The target was an N-acetyltransferase from a Bacteroidota bacterium, and the sequence modelled may be only one domain of it.

Target sequence: MNKEVILNEAEHRFEIQNPEGIAFVEFNLFRNGIVFTHTEVPPALEGNGLAGALAKHVLEYAKAQNWEVLPLCPYIKGYIDRHDEYKSISSLHREK

Starting binder, a nanobody: EVQLVESGGGLVQAGGSLRLSCVASGITISNNIMAWYRQPPGNERDWVATIIGRSTYYADSVKGRFTVSRDNAKNTLYLQMNSLEPEDTATYYCWDLSEDIWGQGTLVTVSS

This is the structural model for those sequences.
Amino acid sequence: MNKEVILNEAEHRFEIQNPEGIAFVEFNLFRNGIVFTHTEVPPALEGNGLAGALAKHVLEYAKAQNWEVLPLCPYIKGYIDRHDEYKSISSLHREK
Amino acid sequence: EVQLVESGGGLVQAGGSLRLSCVASGITISNNIMAWYRQPPGNERDWVATIIGRSTYYADSVKGRFTVSRDNAKNTLYLQMNSLEPEDTATYYCWDLSEDIWGQGTLVTVSS
């Protein structure tokens, strides 16, 4: 199973591609940050840790860019809830 | 000068409604990511709602009661607030995320 995360700029999403489908996180850029709007893992790929791998990748990417994160996607928000190291870059978590 | 100006705040009884406006000048907001935040007295700013294109997103605490919208012809962002509760008391701010510009805020006070 491929677990490599790639950036698809044309579709505005980070992807993990496999023959069974594409797991992805959709985003929108703004001047100093990134909004995550939707995370999807095809049913055939569920249970392989792909959503967690996507979440870690996109948050590390945003951190490397010095971007603010607005995690409107429930999965990414929940990931940050459980991983304190990303709370300082999140618009929804910063005051904790 | 680029500016966002909020208005429509005031004193309202619990259960009441208000509509906030955020008028943009010096920029066009029609294609921008826009948001409402609020700062309760003595607390940090909390996210309320965001609009991206035609899609809207809401904090759990306001979902079903608040509606964000924009009127591109008037270059104005709105927040319709219904079924207001004392916990909604805050200064409400408009934020253009695309340009990273904040308004000065409008105070909403909800009395019991």

Structures and verdicts alike were computed, not measured, including every judgement of whether a substitution strengthened, weakened or preserved binding.

The first design carried a single substitution, Y57H, in CDR2 of the nanobody (both chains are numbered sequentially from their first residue). Predicted binding was weaker than for the starting sequence, which therefore remained the template. Histidine keeps an aromatic ring but is smaller and more polar than tyrosine. The model could not place either version on the target with confidence, so no contact can be cited to explain the loss.

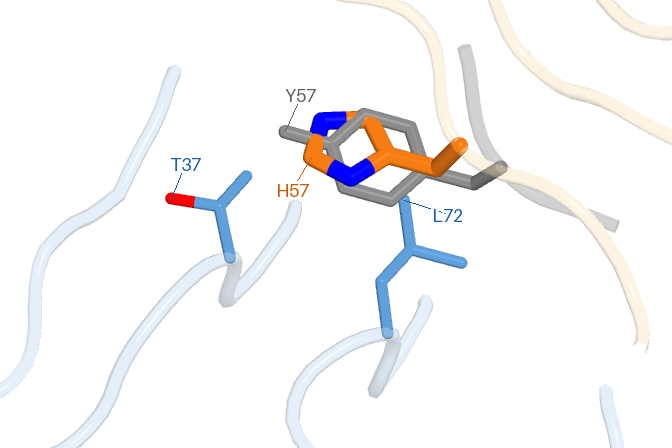
Close-up of Y57H, with the old side chain in gray, the new one in orange and the target's T37 and L72 in blue. In every panel, a dashed line is a polar contact in that particular model; the text counts only contacts that most of the models share.

Two substitutions were then made together: Y57D in CDR2 and D100A in CDR3. The pair came out behind the template in the prediction, and neither was kept. One change put a negative charge where an aromatic ring had been, and the other removed a negative charge. Again there was no reliable placement before or after, so the contacts neither explain the result nor divide it between the two positions.

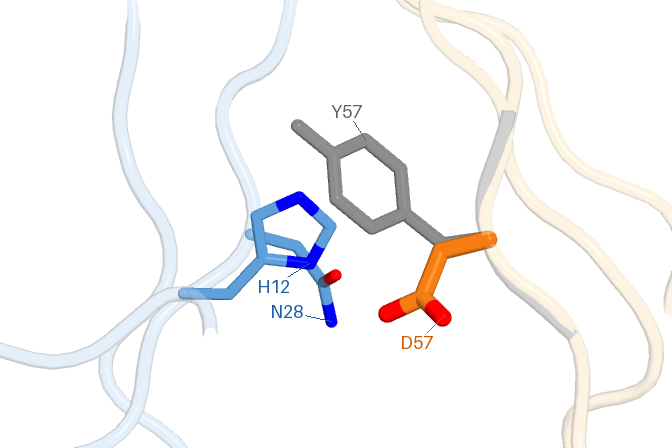
Close-up of Y57D, with the old binder laid onto the new pose and the target's H12 and N28 drawn.

The next design combined N32D in CDR1, Y57W in CDR2 and S98V in CDR3. It was predicted to boost binding, and all three substitutions were carried into the template. The model now gave contacts that could be read. W57 lay against the target's T37 and L72, and the backbone of V98 hydrogen-bonded to the target's R31, while D32 made no lasting contact. The large hydrophobic face of tryptophan probably suited L72, but the three changes were not tested apart.

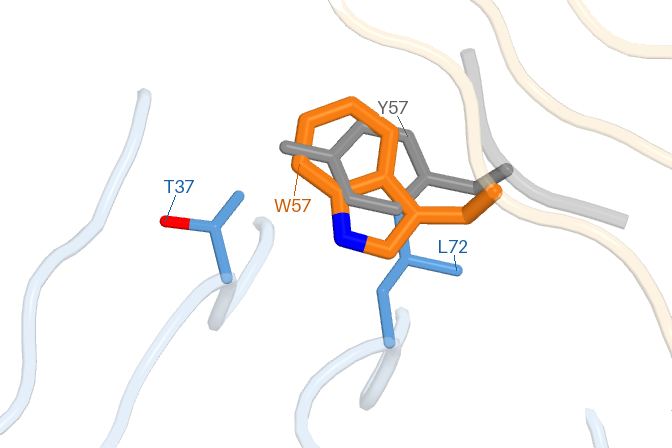
Close-up of Y57W beside the target's T37 and L72.

I33V in CDR1 and L97W in CDR3 were introduced together. Predicted binding was far stronger, and both joined the template. I33 had made only marginal contact with the target's N28, L29, F30 and V35, whereas V33 sat firmly against F30. L97 had touched F30 alone. W97 reached F30, N32, G33, I34, V35, E68 and L70, and added a hydrogen bond to S91 and another from its own backbone to N32. Nearby, W95 gained contact with the target's S91, V98 gained F30 and R31, and I52 lost N28. The much larger side chain at 97 likely accounted for many of the new contacts, although the pair was not separated.

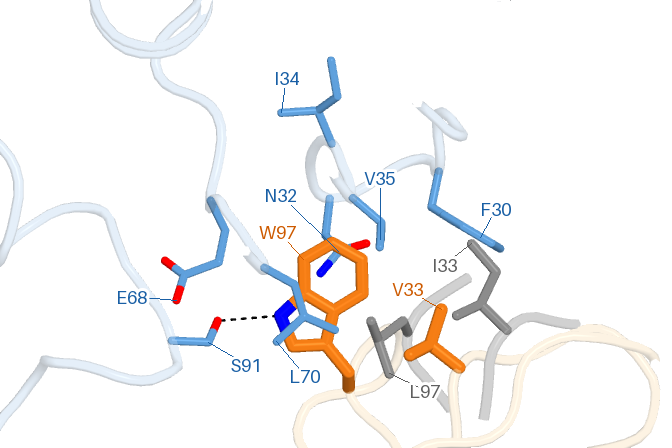
Close-up of L97W and I33V with the target's F30, N32, I34, V35, E68, L70 and S91.

I52D, in CDR2, was tested alone. It was predicted to destabilize the complex severely, and I52 was retained. The isoleucine had rested against the target's V35; the aspartate instead hydrogen-bonded to the target's N28. That one polar contact evidently did not compensate in the model, probably because a charged group is a poor partner for a hydrophobic valine.

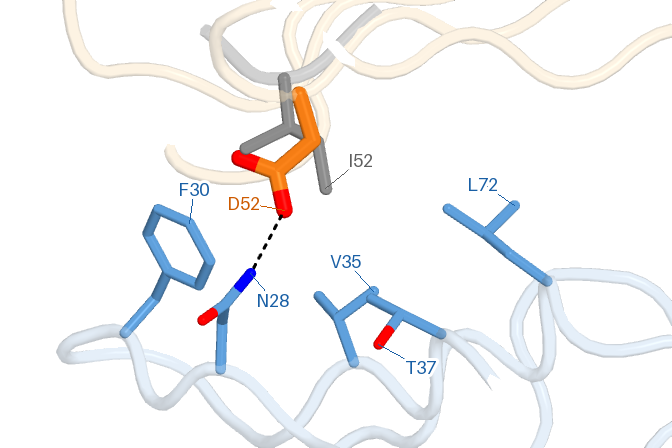
Close-up of I52D with the target's N28, F30, V35, T37 and L72.

Three substitutions came next: N31I in CDR1, with W95F and W97Y in CDR3. Predicted binding was far weaker, and the template did not change. In the template, N31 only grazed the target's F30, W95 touched S91, and W97 held its broad set of contacts from F30 to L70 along with its hydrogen bonds to N32 and S91. With the three changes in place the model no longer settled on a reliable placement. Both aromatic replacements were smaller than tryptophan, which may have mattered, but the loss cannot be assigned to any one position.

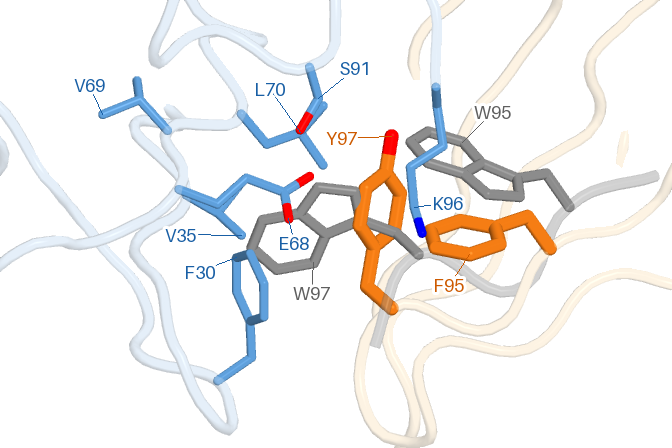
Close-up of W97Y and W95F with the target's F30, V35, E68, V69, L70, S91 and K96.

V33F, in CDR1, was made on its own. The design fell far behind in the prediction and was not adopted. V33 had packed against the target's F30, and with phenylalanine there the confident placement disappeared. An aromatic pairing with F30 might have seemed attractive, but the larger ring was probably too bulky for the space valine had filled.

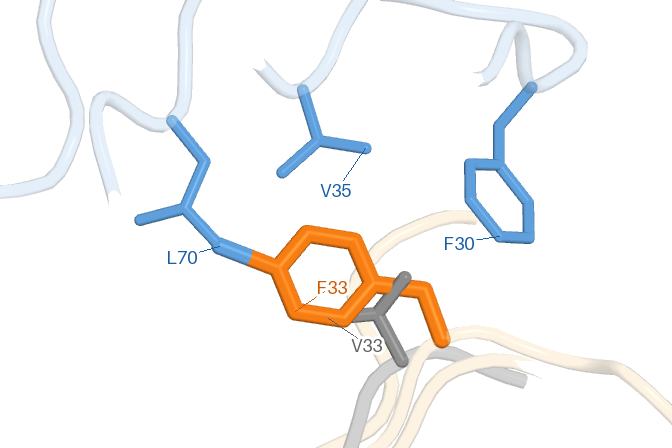
Close-up of V33F with the target's F30, V35 and L70.

Another single substitution, I52F, returned to CDR2. Predicted binding was weaker, though not drastically so, and isoleucine stayed. F52 exchanged the contact with the target's V35 for contacts with N28 and F30, and V33 of the binder picked up L70. The count of neighbors therefore did not fall, and the contacts offer no clear reason; the bulk of the ring may have cost more than its new partners returned.

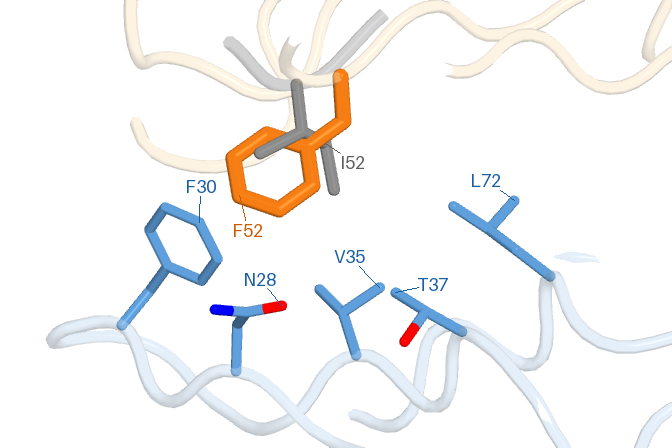
Close-up of I52F with the target's N28, F30, V35, T37 and L72.

W57Y in CDR2 and W97L in CDR3 were tried as a pair. The combination was predicted to diminish binding greatly, so both tryptophans remained. W57 had covered the target's T37 and L72, and W97 had supplied the wide contact with F30, N32, G33, I34, V35, E68, L70 and S91. Neither replacement could be placed with confidence. Both were smaller than tryptophan, a likely handicap, but the design does not show which one did more harm.

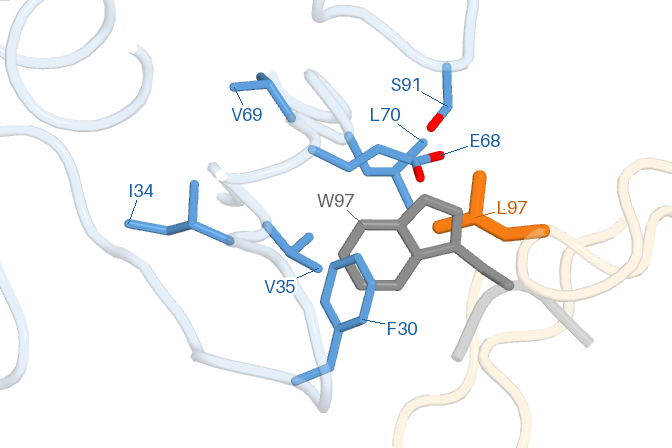
Close-up of W97L with the target's F30, I34, V35, E68, V69, L70 and S91.

T50W, in CDR2, was tested alone. It came out ahead in the prediction, and W50 was carried into the template. Threonine had touched only the target's L72, whereas tryptophan spread over L70, L72 and L92. W95 of the binder also came to rest on the target's K96. The gain plausibly reflects a large hydrophobic side chain meeting three leucines.

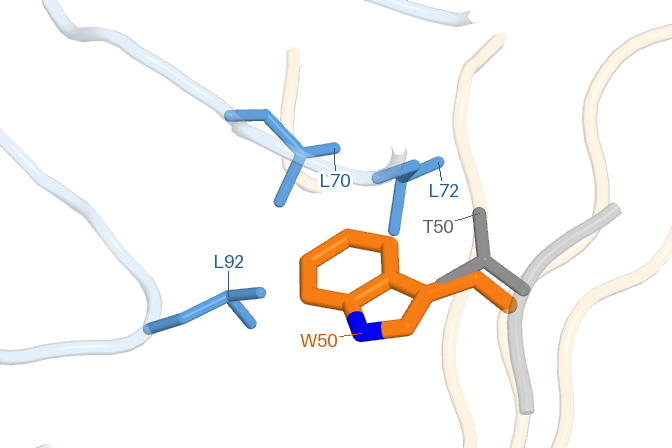
Close-up of T50W with the target's L70, L72 and L92.

V98Y and E99R changed two neighbors in CDR3. Predicted binding was far weaker, and the template stood. V98 had packed on the target's F30 and R31, and E99 had formed a salt bridge with R31. Y98 kept a hydrogen bond to R31, but R99 found no lasting partner. Placing a positive charge near the target's arginine was probably unfavorable, though the share due to V98Y is unknown.

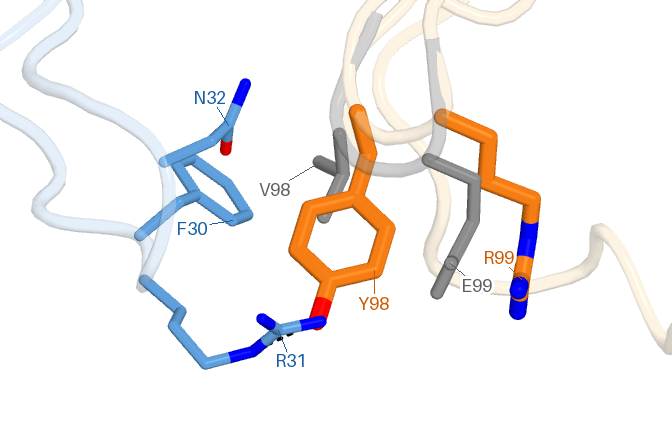
Close-up of V98Y and E99R with the target's F30, R31 and N32.

The following design combined W50T in CDR2 with W97P and V98D in CDR3. It was predicted to destabilize the complex strongly, and none of the three was kept. The template's W50 covered three target leucines, W97 spanned F30 to L70 and bonded to N32 and S91, and V98 lay on F30 and R31. No reliable placement survived the changes. The likely cause was the combined loss of hydrophobic surface, without a way to apportion it.

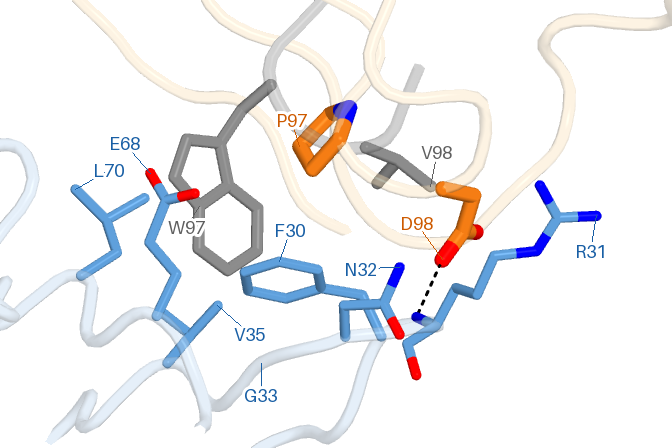
Close-up of W97P and V98D with the target's F30, R31, N32, G33, V35, E68 and L70.

W97I, V98S and E99W altered three consecutive CDR3 residues. The design came out far behind, leaving the template intact. It gave up the tryptophan at 97, the valine against F30 and R31, and the acid paired with R31, and the model again lost its confident placement. Isoleucine is hydrophobic but lacks tryptophan's size and its ring nitrogen, which may have contributed; the three effects cannot be told apart.

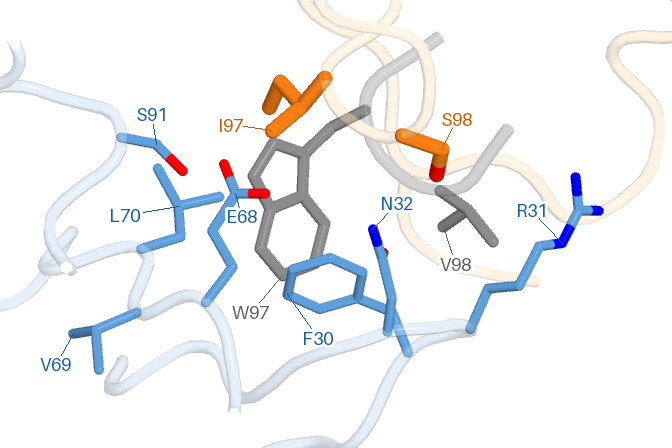
Close-up of W97I and V98S with the target's F30, R31, N32, E68, V69, L70 and S91.

W95E, in CDR3, was made alone. Predicted binding was essentially unchanged, and the template kept its tryptophan. W95 had rested on the target's K96, while E95 of the binder made no lasting contact in the model. Glutamate is opposite in charge to K96, so a general attraction may have offset the lost packing, but no contact confirmed it.

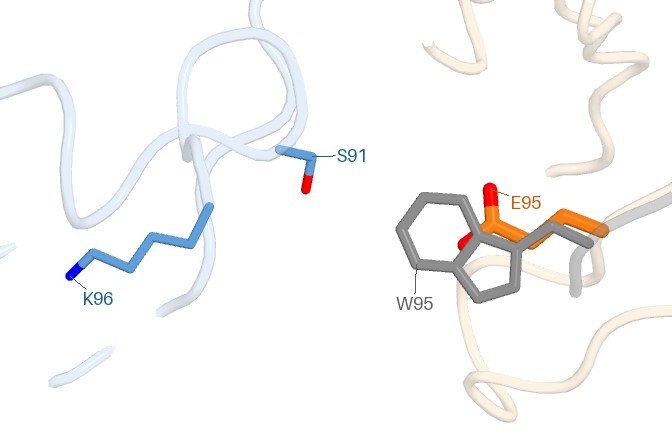
Close-up of W95E with the target's S91 and K96.

W97Y, E99G and D100N were then combined in CDR3. Predicted binding was far weaker, and all three were dropped. W97 had its extensive contacts, E99 its salt bridge with the target's R31, and D100 only a marginal touch on K96. The confident placement was lost once more. Glycine has no side chain with which to pair with R31, a probable part of the cost, but the other two changes confound it.

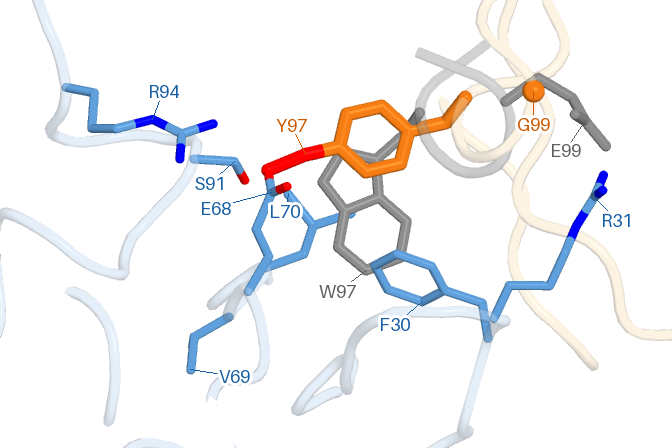
Close-up of W97Y and E99G with the target's F30, R31, E68, V69, L70, S91 and R94.

W95E returned, this time with E99D. The pair left predicted binding about level with the template, which was not replaced. Here E95 of the binder did form a salt bridge with the target's K96, D99 preserved the one with R31, and V98 gained contact with N32. Aspartate carries the same charge as glutamate, which probably explains why the pairing with R31 persisted.

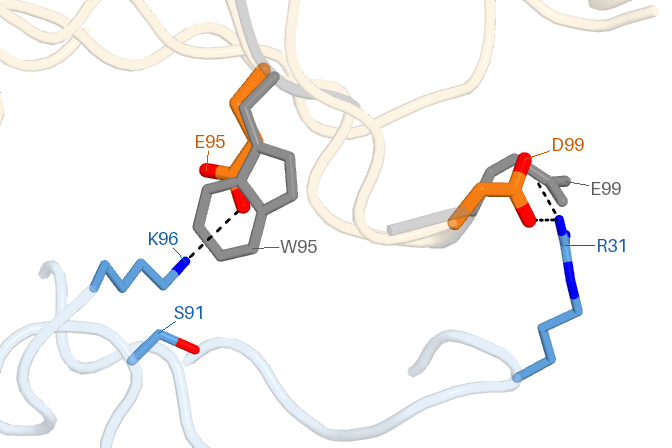
Close-up of W95E and E99D with the target's R31, S91 and K96.

W57I, in CDR2, was a single substitution. It was predicted to weaken binding greatly, and W57 stayed. Isoleucine still touched the target's L72 but no longer reached T37, and the framework residue W102 lost its contact with K96. Isoleucine is hydrophobic too, so the smaller size of its side chain is the likelier reason for the loss.

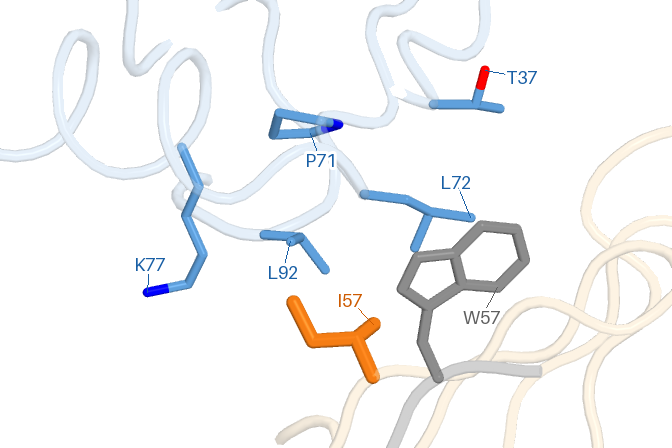
Close-up of W57I with the target's T37, P71, L72, K77 and L92.

V33I in CDR1 was joined by I52T and W57R in CDR2. The design fell far behind in the prediction, and the template was unchanged. I33 actually gained contacts, touching the target's V35 and L70 as well as F30. T52, however, barely met L72 in place of V35, and R57 kept L72, with a side-chain hydrogen bond to its backbone, but lost T37. In the framework, W47 lost L92, W102 lost K96, and E44 moved away from the like-charged E95 of the target. The loss of hydrophobic surface in CDR2 was a probable factor, but the substitutions were not separated.

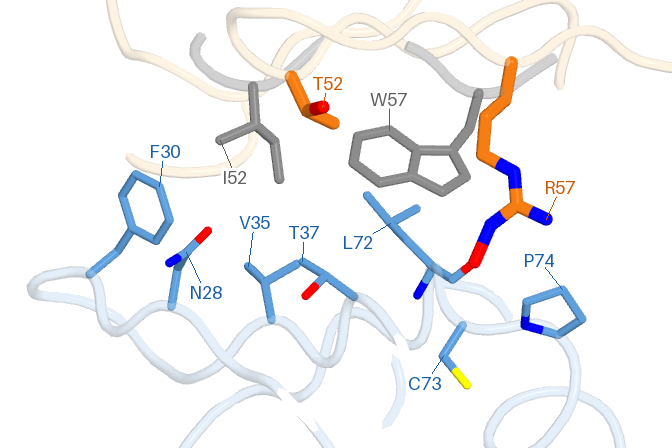
Close-up of W57R and I52T with the target's N28, F30, V35, T37, L72, C73 and P74.

The best design overall was the template reached with T50W. It differed from the starting sequence by N32D, I33V, T50W, Y57W, L97W and S98V, and its predicted binding was far stronger.

Best design: EVQLVESGGGLVQAGGSLRLSCVASGITISNDVMAWYRQPPGNERDWVAWIIGRSTWYADSVKGRFTVSRDNAKNTLYLQMNSLEPEDTATYYCWDWVEDIWGQGTLVTVSS

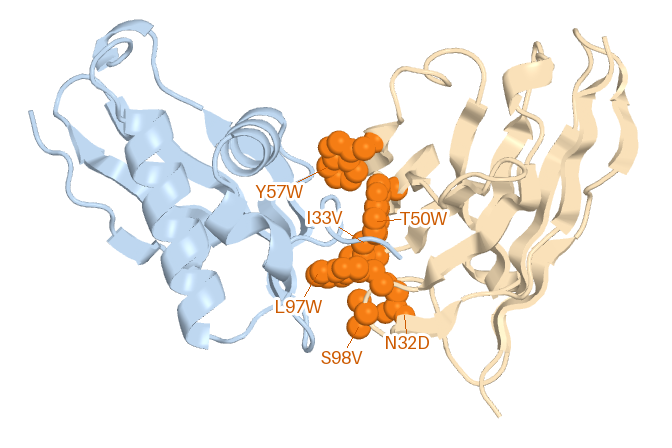
The whole complex of the best design, with the target in pale blue, the binder in pale orange and the side chains that differ from the start as orange spheres.

Taken together, the predictions favor a binder that covers the target's hydrophobic strand residues with large side chains and meets its basic residues with acids. In CDR2, position 57 called for tryptophan against T37 and L72: isoleucine alone was much worse, and tyrosine and arginine fared badly in combinations. Tryptophan at 50 suited L70, L72 and L92, a gain seen in isolation. Position 52 favored isoleucine beside V35, with aspartate strongly disfavored and phenylalanine less so. In CDR1, position 33 favored compact valine against F30; phenylalanine was much worse, while isoleucine was never compared with valine alone.

In CDR3, tryptophan at 97 had the widest reach, from F30 to L70 and S91. Every design that replaced it fell far behind, but always alongside other changes, so its importance is strongly suggested, not isolated. The same caution applies to valine at 98, which lay on F30 and R31. Position 99 favored an acid facing R31: aspartate was tolerated, while arginine, tryptophan and glycine appeared only in combinations that did poorly. Position 95, near K96, was permissive, accepting tryptophan or glutamate. The effects of N32D and of changes at 31 and 100 remain unresolved. What the predictions advise against is charge at 52, a bulky ring at 33, and trading away the tryptophans at 50, 57 and 97, with the evidence firmest at 57. Whether any of these designs binds in reality is unknown.